# Tuning a minibinder against the protease Prp

The target is the ribosomal processing cysteine protease Prp from Eubacteriales: MTKITYTEGGVIFSGHADNPIVCHAISAISQMVANYVADNNWGSVLLADGYLEIRDVNEKYCGNDLFKAMSKALEDIEEEYPGNVKIEYR

The starting binder has 91 residues: SKLKRVLEKALEFMMYAVEKVEDPKQKYQMYYNFYVNLVYILDFLEEYYKDSEDLKEIIEKMKETRKNVLKNIEGVSKKEIEKKAKNYKKV

Folding the sequences together gives this model.
Amino acid sequence: MTKITYTEGGVIFSGHADNPIVCHAISAISQMVANYVADNNWGSVLLADGYLEIRDVNEKYCGNDLFKAMSKALEDIEEEYPGNVKIEYR
Amino acid sequence: SKLKRVLEKALEFMMYAVEKVEDPKQKYQMYYNFYVNLVYILDFLEEYYKDSEDLKEIIEKMKETRKNVLKNIEGVSKKEIEKKAKNYKKV
Repeated sequence: MTKITYTEGGVIFSGHADNPIVCHAISAISQMVANYVADNNWGSVLLADGYLEIRDVNEKYCGNDLFKAMSKALEDIEEEYPGNVKIEYR
Repeated sequence: SKLKRVLEKALEFMMYAVEKVEDPKQKYQMYYNFYVNLVYILDFLEEYYKDSEDLKEIIEKMKETRKNVLKNIEGVSKKEIEKKAKNYKKV
């Protein structure tokens, strides 16, 4: 299961979706956003084995269209595969 | 199918992401990341799902998209792209 935790300043992805296509989809979405944040110094990215954290995102960008689009895509995937994805809010 | 819809959601997001970025340097970086994602996903699908009637349409769409995205990333080493794609998986 991939746990997706929205925090005040970003989002945390931890674990593995049991279905590999679901895992690939989440990885593609999350890495597009993480790389964009890091490349533009919008915030910080912490990467470890089975763990991706996007943190300290500038409040100016927390509600931007890209983050909203990411959230919508992840919610849609959770709806299709609720045992593979769990979205939480801290 | 559910798997097809999951892949469609990922593709739609990545297409949206590259469209929304206006700065040419940032747009190039987004296209580069998009291409790497497509290479990795398609390598997996070609190995395990090449005969899937259910995923055939989305696989072909992703192949066409990969070809179009590559046009936006001039001068990138094929070796470097392949290396990044291999390091892409977090699981």

The site is mostly helical. The binder's first helix lies along a nonpolar stretch that includes target Ile21, Ala25 and Ile29, bordered by Asp76 and Glu80. Its second helix spans target Pro20 to Asn40, and its tail reaches target Ser27, Gln31 and Gly50. All structures and shifts in binding here are computed, not measured. The parent is always the best design so far.

## Trial 1

The binder changes are Asn37Met + Ile41Val + Lys90Val. In the second helix, Asn37 hydrogen-bonds to the backbone of target Ala28 and Ile41 grazes target His24 and Ala28; in the tail, Lys90 pairs backbones with target Gly50. This binder is predicted to stick about as well as the parent, which stays. Met37 meets target Ala28, Gln31 and Met32, and Val90 meets target His16, Cys23 and His24, perhaps offsetting the lost hydrogen bonds.

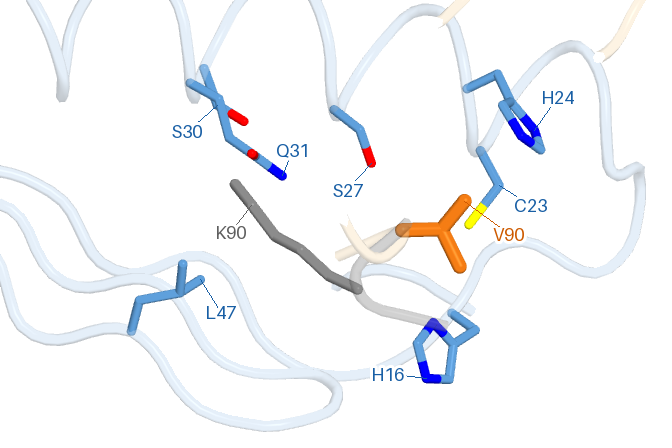
Lys90Val, old side chain gray and new orange, with target residues including His16, Cys23 and His24 in blue. The close-ups each come from a single predicted structure, whose polar contacts are dashed; the text follows the consensus of the predictions, so the two can differ.

## Trial 2

Lys20Thr replaces a first-helix lysine that forms a salt bridge with target Asp65. The variant is modelled as about equally effective, so the parent stands. Thr20 hardly reaches the aspartate, suggesting that the bridge contributes little.

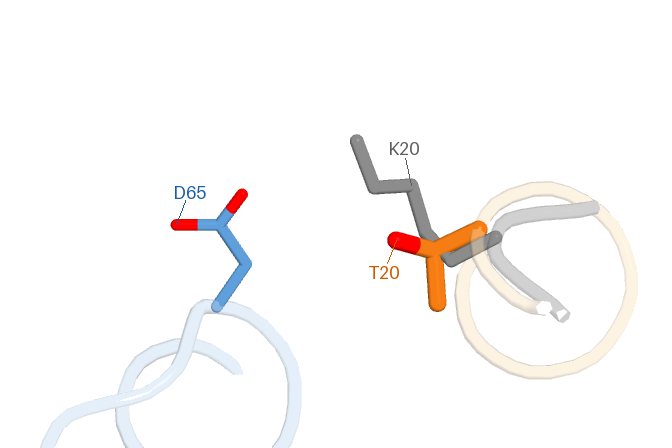
Lys20Thr beside target Asp65.

## Trial 3

Gln29Lys alters a second-helix residue resting against target Asp39. The predicted complex holds much as before, and the change is dropped. Lys29 touches the same aspartate without forming a salt bridge: neighboring opposite charges need not pair.

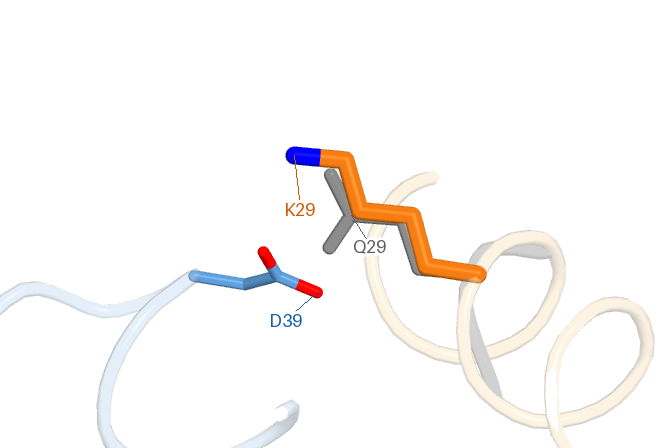
Gln29Lys beside target Asp39.

## Trial 4

Gln29Ser shortens that same neighbor of target Asp39. The complex is predicted to form more readily, and this design becomes the parent. Ser29 hydrogen-bonds to the aspartate, plausibly because its short side chain positions a hydroxyl well. The tail also gains backbone hydrogen bonds to target His16 and Thr2, so the benefit may not be local.

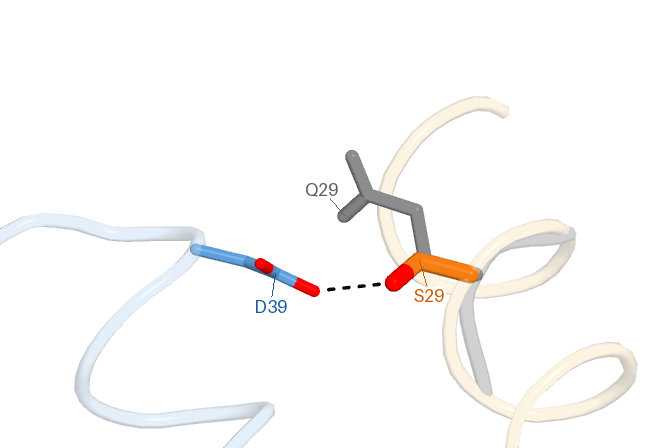
Gln29Ser beside target Asp39.

## Trial 5

Phe44Val removes a second-helix ring lying against target Pro20 and His24. The resulting binder is expected to stick worse than the parent and is discarded. Val44 touches target Ile21 and His24, while the tail loses its bond to target His16. Either reduced coverage of the proline or the altered tail could be responsible.

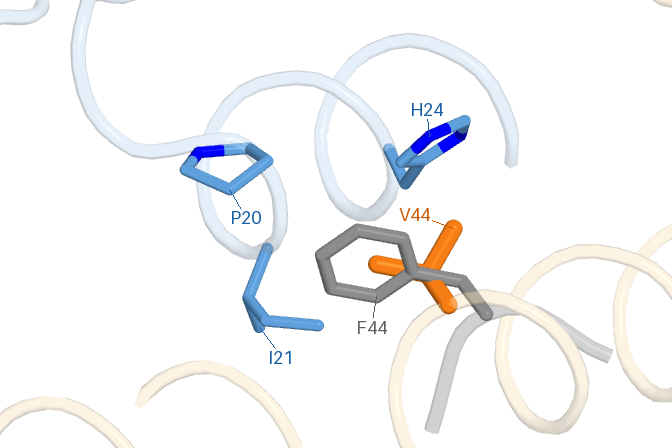
Phe44Val with target Pro20, Ile21 and His24.

## Trial 6

Next comes Gln26Asn + Ile41Val + Tyr88Trp. Second-helix Gln26 contacts target Tyr36 and Asn40, Ile41 skims target His24 and Ala28, and tail Tyr88 touches target Gln31 and hydrogen-bonds to the backbone of target Ser27. The variant is a weaker predicted binder and is dropped. Asn26 and Val41 keep similar roles, but Trp88 retains only target Gln31. Losing the tyrosine's hydrogen bond may matter, though no change is isolated.

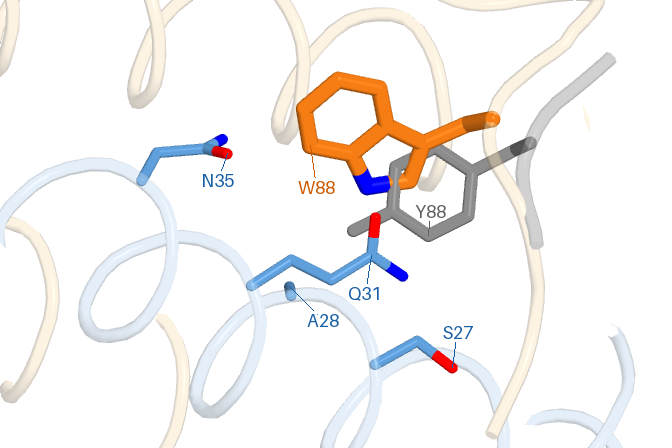
Tyr88Trp with target Ser27, Ala28, Gln31 and Asn35.

## Trial 7

Val91Leu enlarges the binder's last residue, which nestles against target Phe13, Ser27, Gly50 and Tyr51. Computed binding stays about level, leaving the parent in place. Leu91 adds contact with target Leu52 and a backbone bond with target Ala17, possibly balanced by binder Tyr88 letting go of target Ser27.

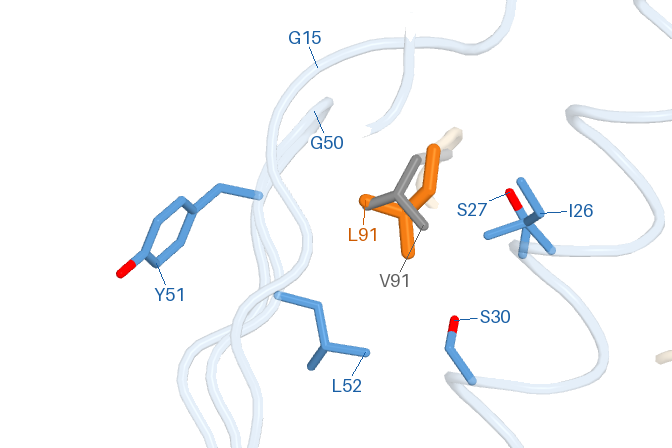
Val91Leu with target Ser27, Gly50, Tyr51 and Leu52.

## Trial 8

This trial combines Phe13Trp + Asn37Lys + Leu55Asn. Binder Phe13, in the first helix, sits among target Ile29, Val33, Leu66, Ala69 and Met70; Asn37 bonds to target Ala28, and third-helix Leu55 brushes target Ile21. The complex is predicted to form less readily, so the parent stays.

Trp13 additionally reaches target Met32 and Ala73, Lys37 hydrogen-bonds to target Gln31, and Asn55 makes no lasting contact. Binder Ala10 and Met14 lose some packing, so the larger ring may crowd its neighbors, although the other changes could contribute.

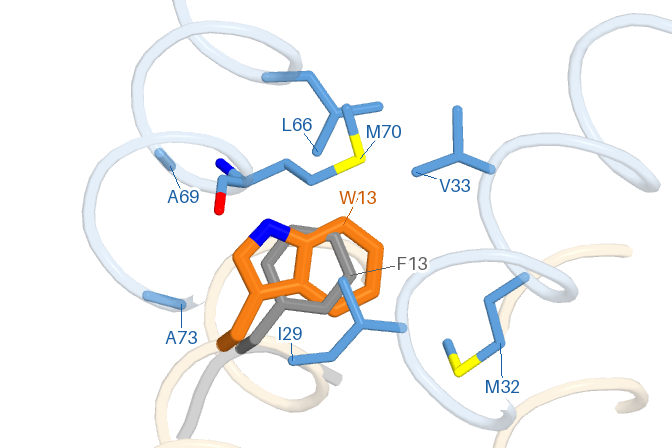
Phe13Trp among target Ile29, Met32, Val33, Leu66 and Met70.

## Trial 9

The changes are Asn33Tyr + Asn37Asp + Lys89Ile. Second-helix Asn33 and Asn37 hydrogen-bond to target Asn35 and Ala28 respectively, while tail Lys89 lies along target Leu47, Ala48 and Asp49. This binder is predicted to stick better than the parent, and all three changes carry forward.

Tyr33 covers target Met32 and Asn35 and hydrogen-bonds to target Asp39. Asp37 loses its hydrogen bond but reaches target Met32. Ile89 meets target Leu47 and Leu52, its backbone adding a bond to target Ser27. Better nonpolar packing is a plausible reason, but the credit belongs to the set.

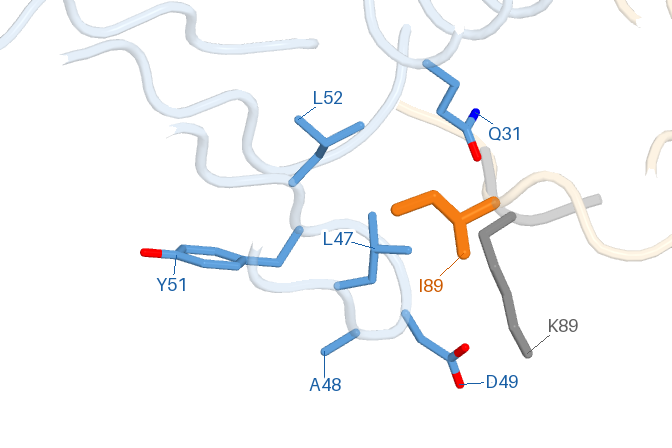
Lys89Ile with target Gln31, Leu47, Ala48, Asp49 and Leu52.

## Trial 10

In Leu3Asp + Glu74Pro + Val91Leu, first-helix Leu3 starts against target Ile21 and Tyr81, loop Glu74 has no stable partner, and Val91 lies by target Phe13 and Ile26. The variant is modelled as about equally effective and is not kept. Asp3 hydrogen-bonds to target Asn19 and Tyr81, perhaps compensating for lost nonpolar contact. Pro74 remains unengaged, and Leu91 again reaches target Leu52.

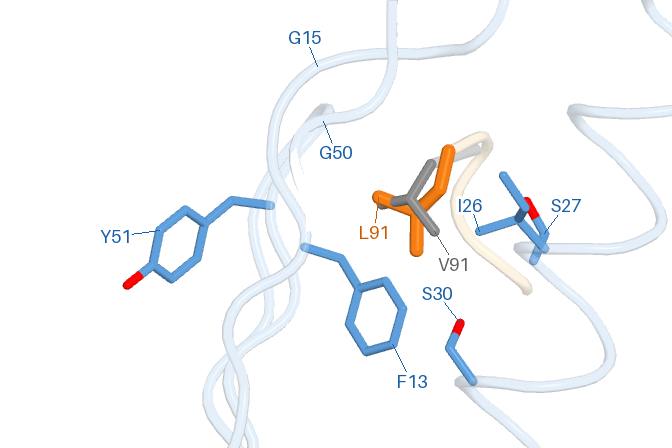
Val91Leu with target Phe13, Ile26, Gly50 and Tyr51.

## Trial 11

Val91Ala trims the side chain touching target Phe13, Ile26, Ser27, Gly50 and Tyr51. The complex keeps roughly its predicted strength, and the parent stands. Ala91 packs only against target Ile26 and Ser27, but keeps backbone bonds to target Thr2 and Ser27 and adds one to Ala17. The backbone may do much of the work here.

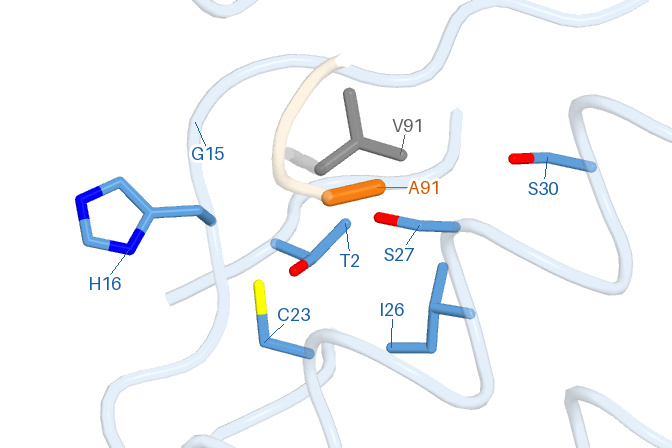
Val91Ala with target Thr2, Ile26 and Ser27.

## Trial 12

Val91Leu now enters alone, at the same site by target Phe13 and Ile26. The complex is expected to form about as readily, so valine stays. Leu91 trades packing against target Ile26 and Ser27 for Leu52 and bonds to the backbone of target Ala17. The site seems to accept several nonpolar sizes.

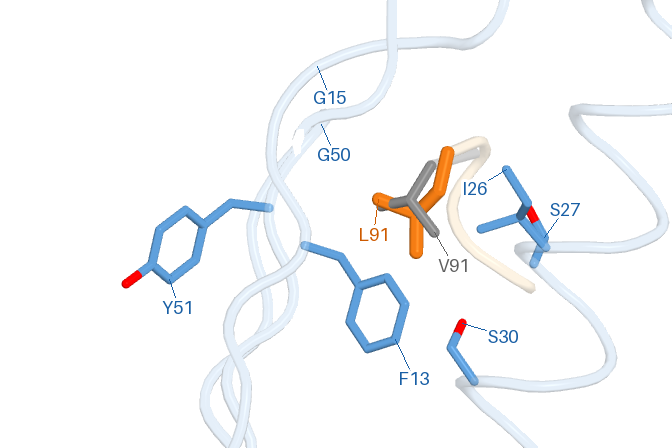
Val91Leu with target Phe13, Ile26, Ser27 and Tyr51.

## Trial 13

Lys9Ala removes a first-helix salt bridge to target Asp76. This binder is predicted to stick about as well as the parent, which is retained. Ala9 only skims target Ala73, Asp76 and Ile77. The bridge may be worth little because pairing charges costs them favorable contact with water.

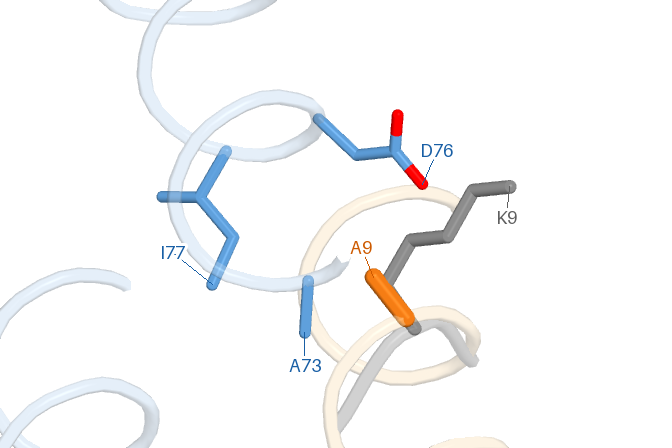
Lys9Ala with target Ala73, Asp76 and Ile77.

## Trial 14

Tyr49Leu + Tyr88Met + Val91Asn alters loop and tail residues. Tyr49 touches target Ile21, Tyr88 touches target Gln31, and Val91 sits by target Phe13, Ile26 and Tyr51. The variant is a weaker binder in the prediction and is dropped. Leu49 and Met88 keep those partners, whereas Asn91 hydrogen-bonds to target Ser30 and gives up the nonpolar contacts. Since alanine is tolerated there, polarity is a likelier problem than lost packing, though the missing tyrosines may also count.

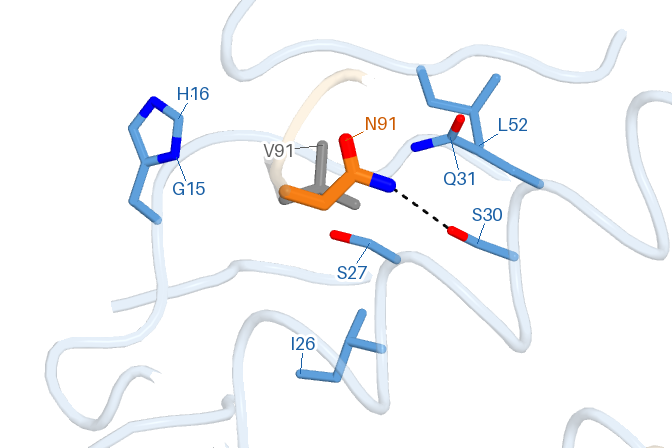
Val91Asn with target Ile26, Ser27 and Ser30.

## Trial 15

The changes are Lys9Arg + Phe13Glu + Ile41Leu. Lys9 pairs with target Asp76, binder Phe13 fills the patch around target Ile29 and Leu66, and Ile41 touches target Ala28. The modelled complex weakens, so the parent stays. Arg9 preserves the salt bridge and Leu41 adds target His24, but Glu13 loses target Ile29, Val33 and Leu66. A charge in this nonpolar patch is the likeliest cause, although it is not tested alone.

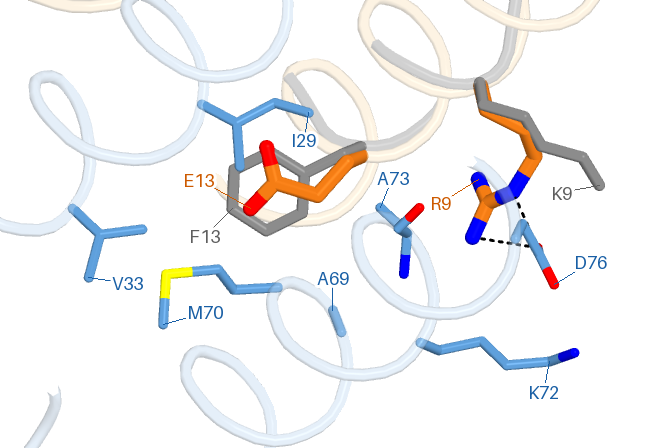
Phe13Glu and Lys9Arg with target Ile29, Val33, Met70 and Asp76.

## Trial 16

In Arg5Tyr + Phe44Trp + Tyr88Phe, first-helix Arg5 starts salt-bridged to target Glu80, Phe44 covers target Pro20, Ile21 and His24, and Tyr88 meets target Gln31. The complex is predicted to form less readily, and the set is dropped. Trp44 gains a hydrogen bond to target His24 and Phe88 adds target Ser27 and Ala28. However, Tyr5 cannot keep the bridge, and binder Tyr33 and Asp37 leave target Met32; these losses may outweigh the gains.

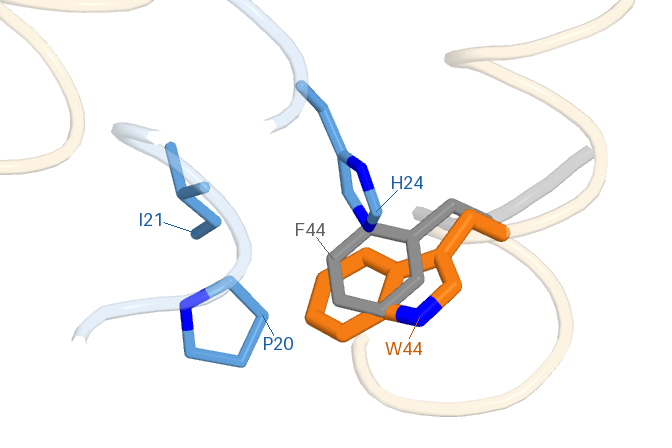
Phe44Trp with target Pro20, Ile21 and His24.

## Trial 17

Leu7Lys changes a first-helix residue resting on target Ile21. This binder is predicted to stick far worse than the parent and is discarded. Lys7 still touches the isoleucine, so contacts alone do not explain the drop. Burying an unpaired charge might strain the interface or the binder's own fold.

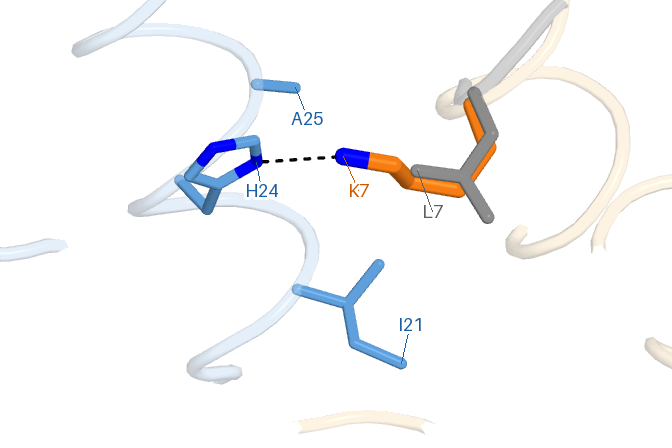
Leu7Lys with target Ile21, His24 and Ala25.

## Trial 18

Phe44Val returns in the current parent, where the ring covers target Pro20, Ile21 and His24. The variant is modelled as about equally effective, and the parent stays. Val44 keeps all those partners, including the proline it loses in trial 5, suggesting that its effect depends on the surrounding design.

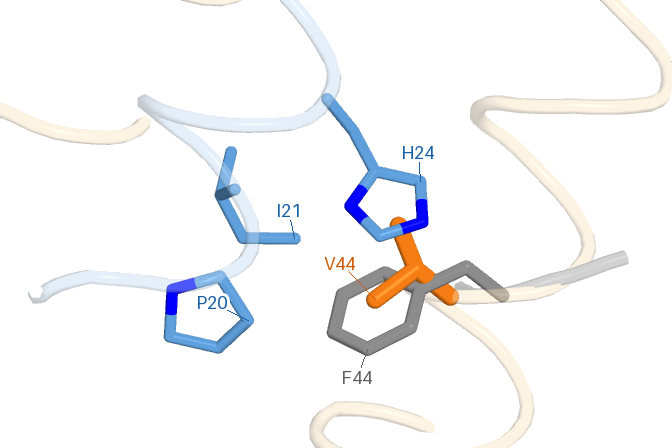
Phe44Val with target Pro20, Ile21 and His24.

## What the target wants

The best design carries Gln29Ser + Asn33Tyr + Asn37Asp + Lys89Ile and is predicted to bind better than the start, with a confidently modelled interface: SKLKRVLEKALEFMMYAVEKVEDPKQKYSMYYYFYVDLVYILDFLEEYYKDSEDLKEIIEKMKETRKNVLKNIEGVSKKEIEKKAKNYIKV

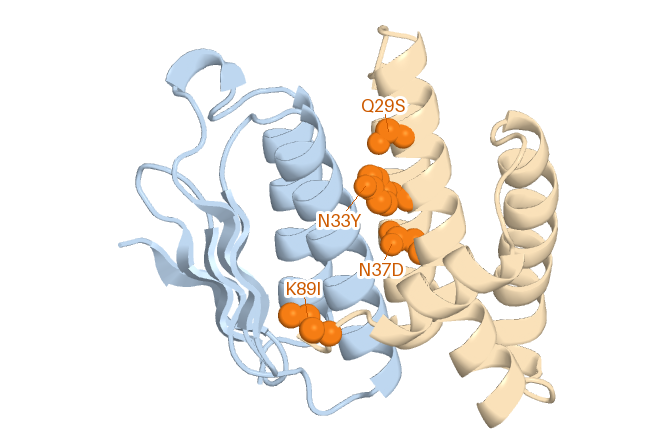
The final complex, target pale blue and binder pale orange, with side chains that differ from the start as orange spheres.

The predictions favor a nonpolar face on the binder's first helix, with Leu7 against target Ile21 and binder Phe13 among target Ile29, Val33, Leu66 and Met70. On the second helix they favor serine at 29, although its bond to target Asp39 is absent from the final model, where Tyr33 supplies one. Tyr33 and Asp37 over target Met32 are favored as a set with Ile89 against target Leu47 and Leu52. Phenylalanine is the safer choice at 44. The tail appears to rely on backbone hydrogen bonds, with alanine, valine or leucine all acceptable at 91.

The clearest thing to avoid is lysine at binder position 7. Glutamate or tryptophan at 13, asparagine at 91 and replacements for Arg5 or Tyr88 are suspect, but appear only in combinations. The salt bridges from binder Lys9 and Lys20 each seem dispensable, and extra contacts alone do not ensure stronger predicted binding.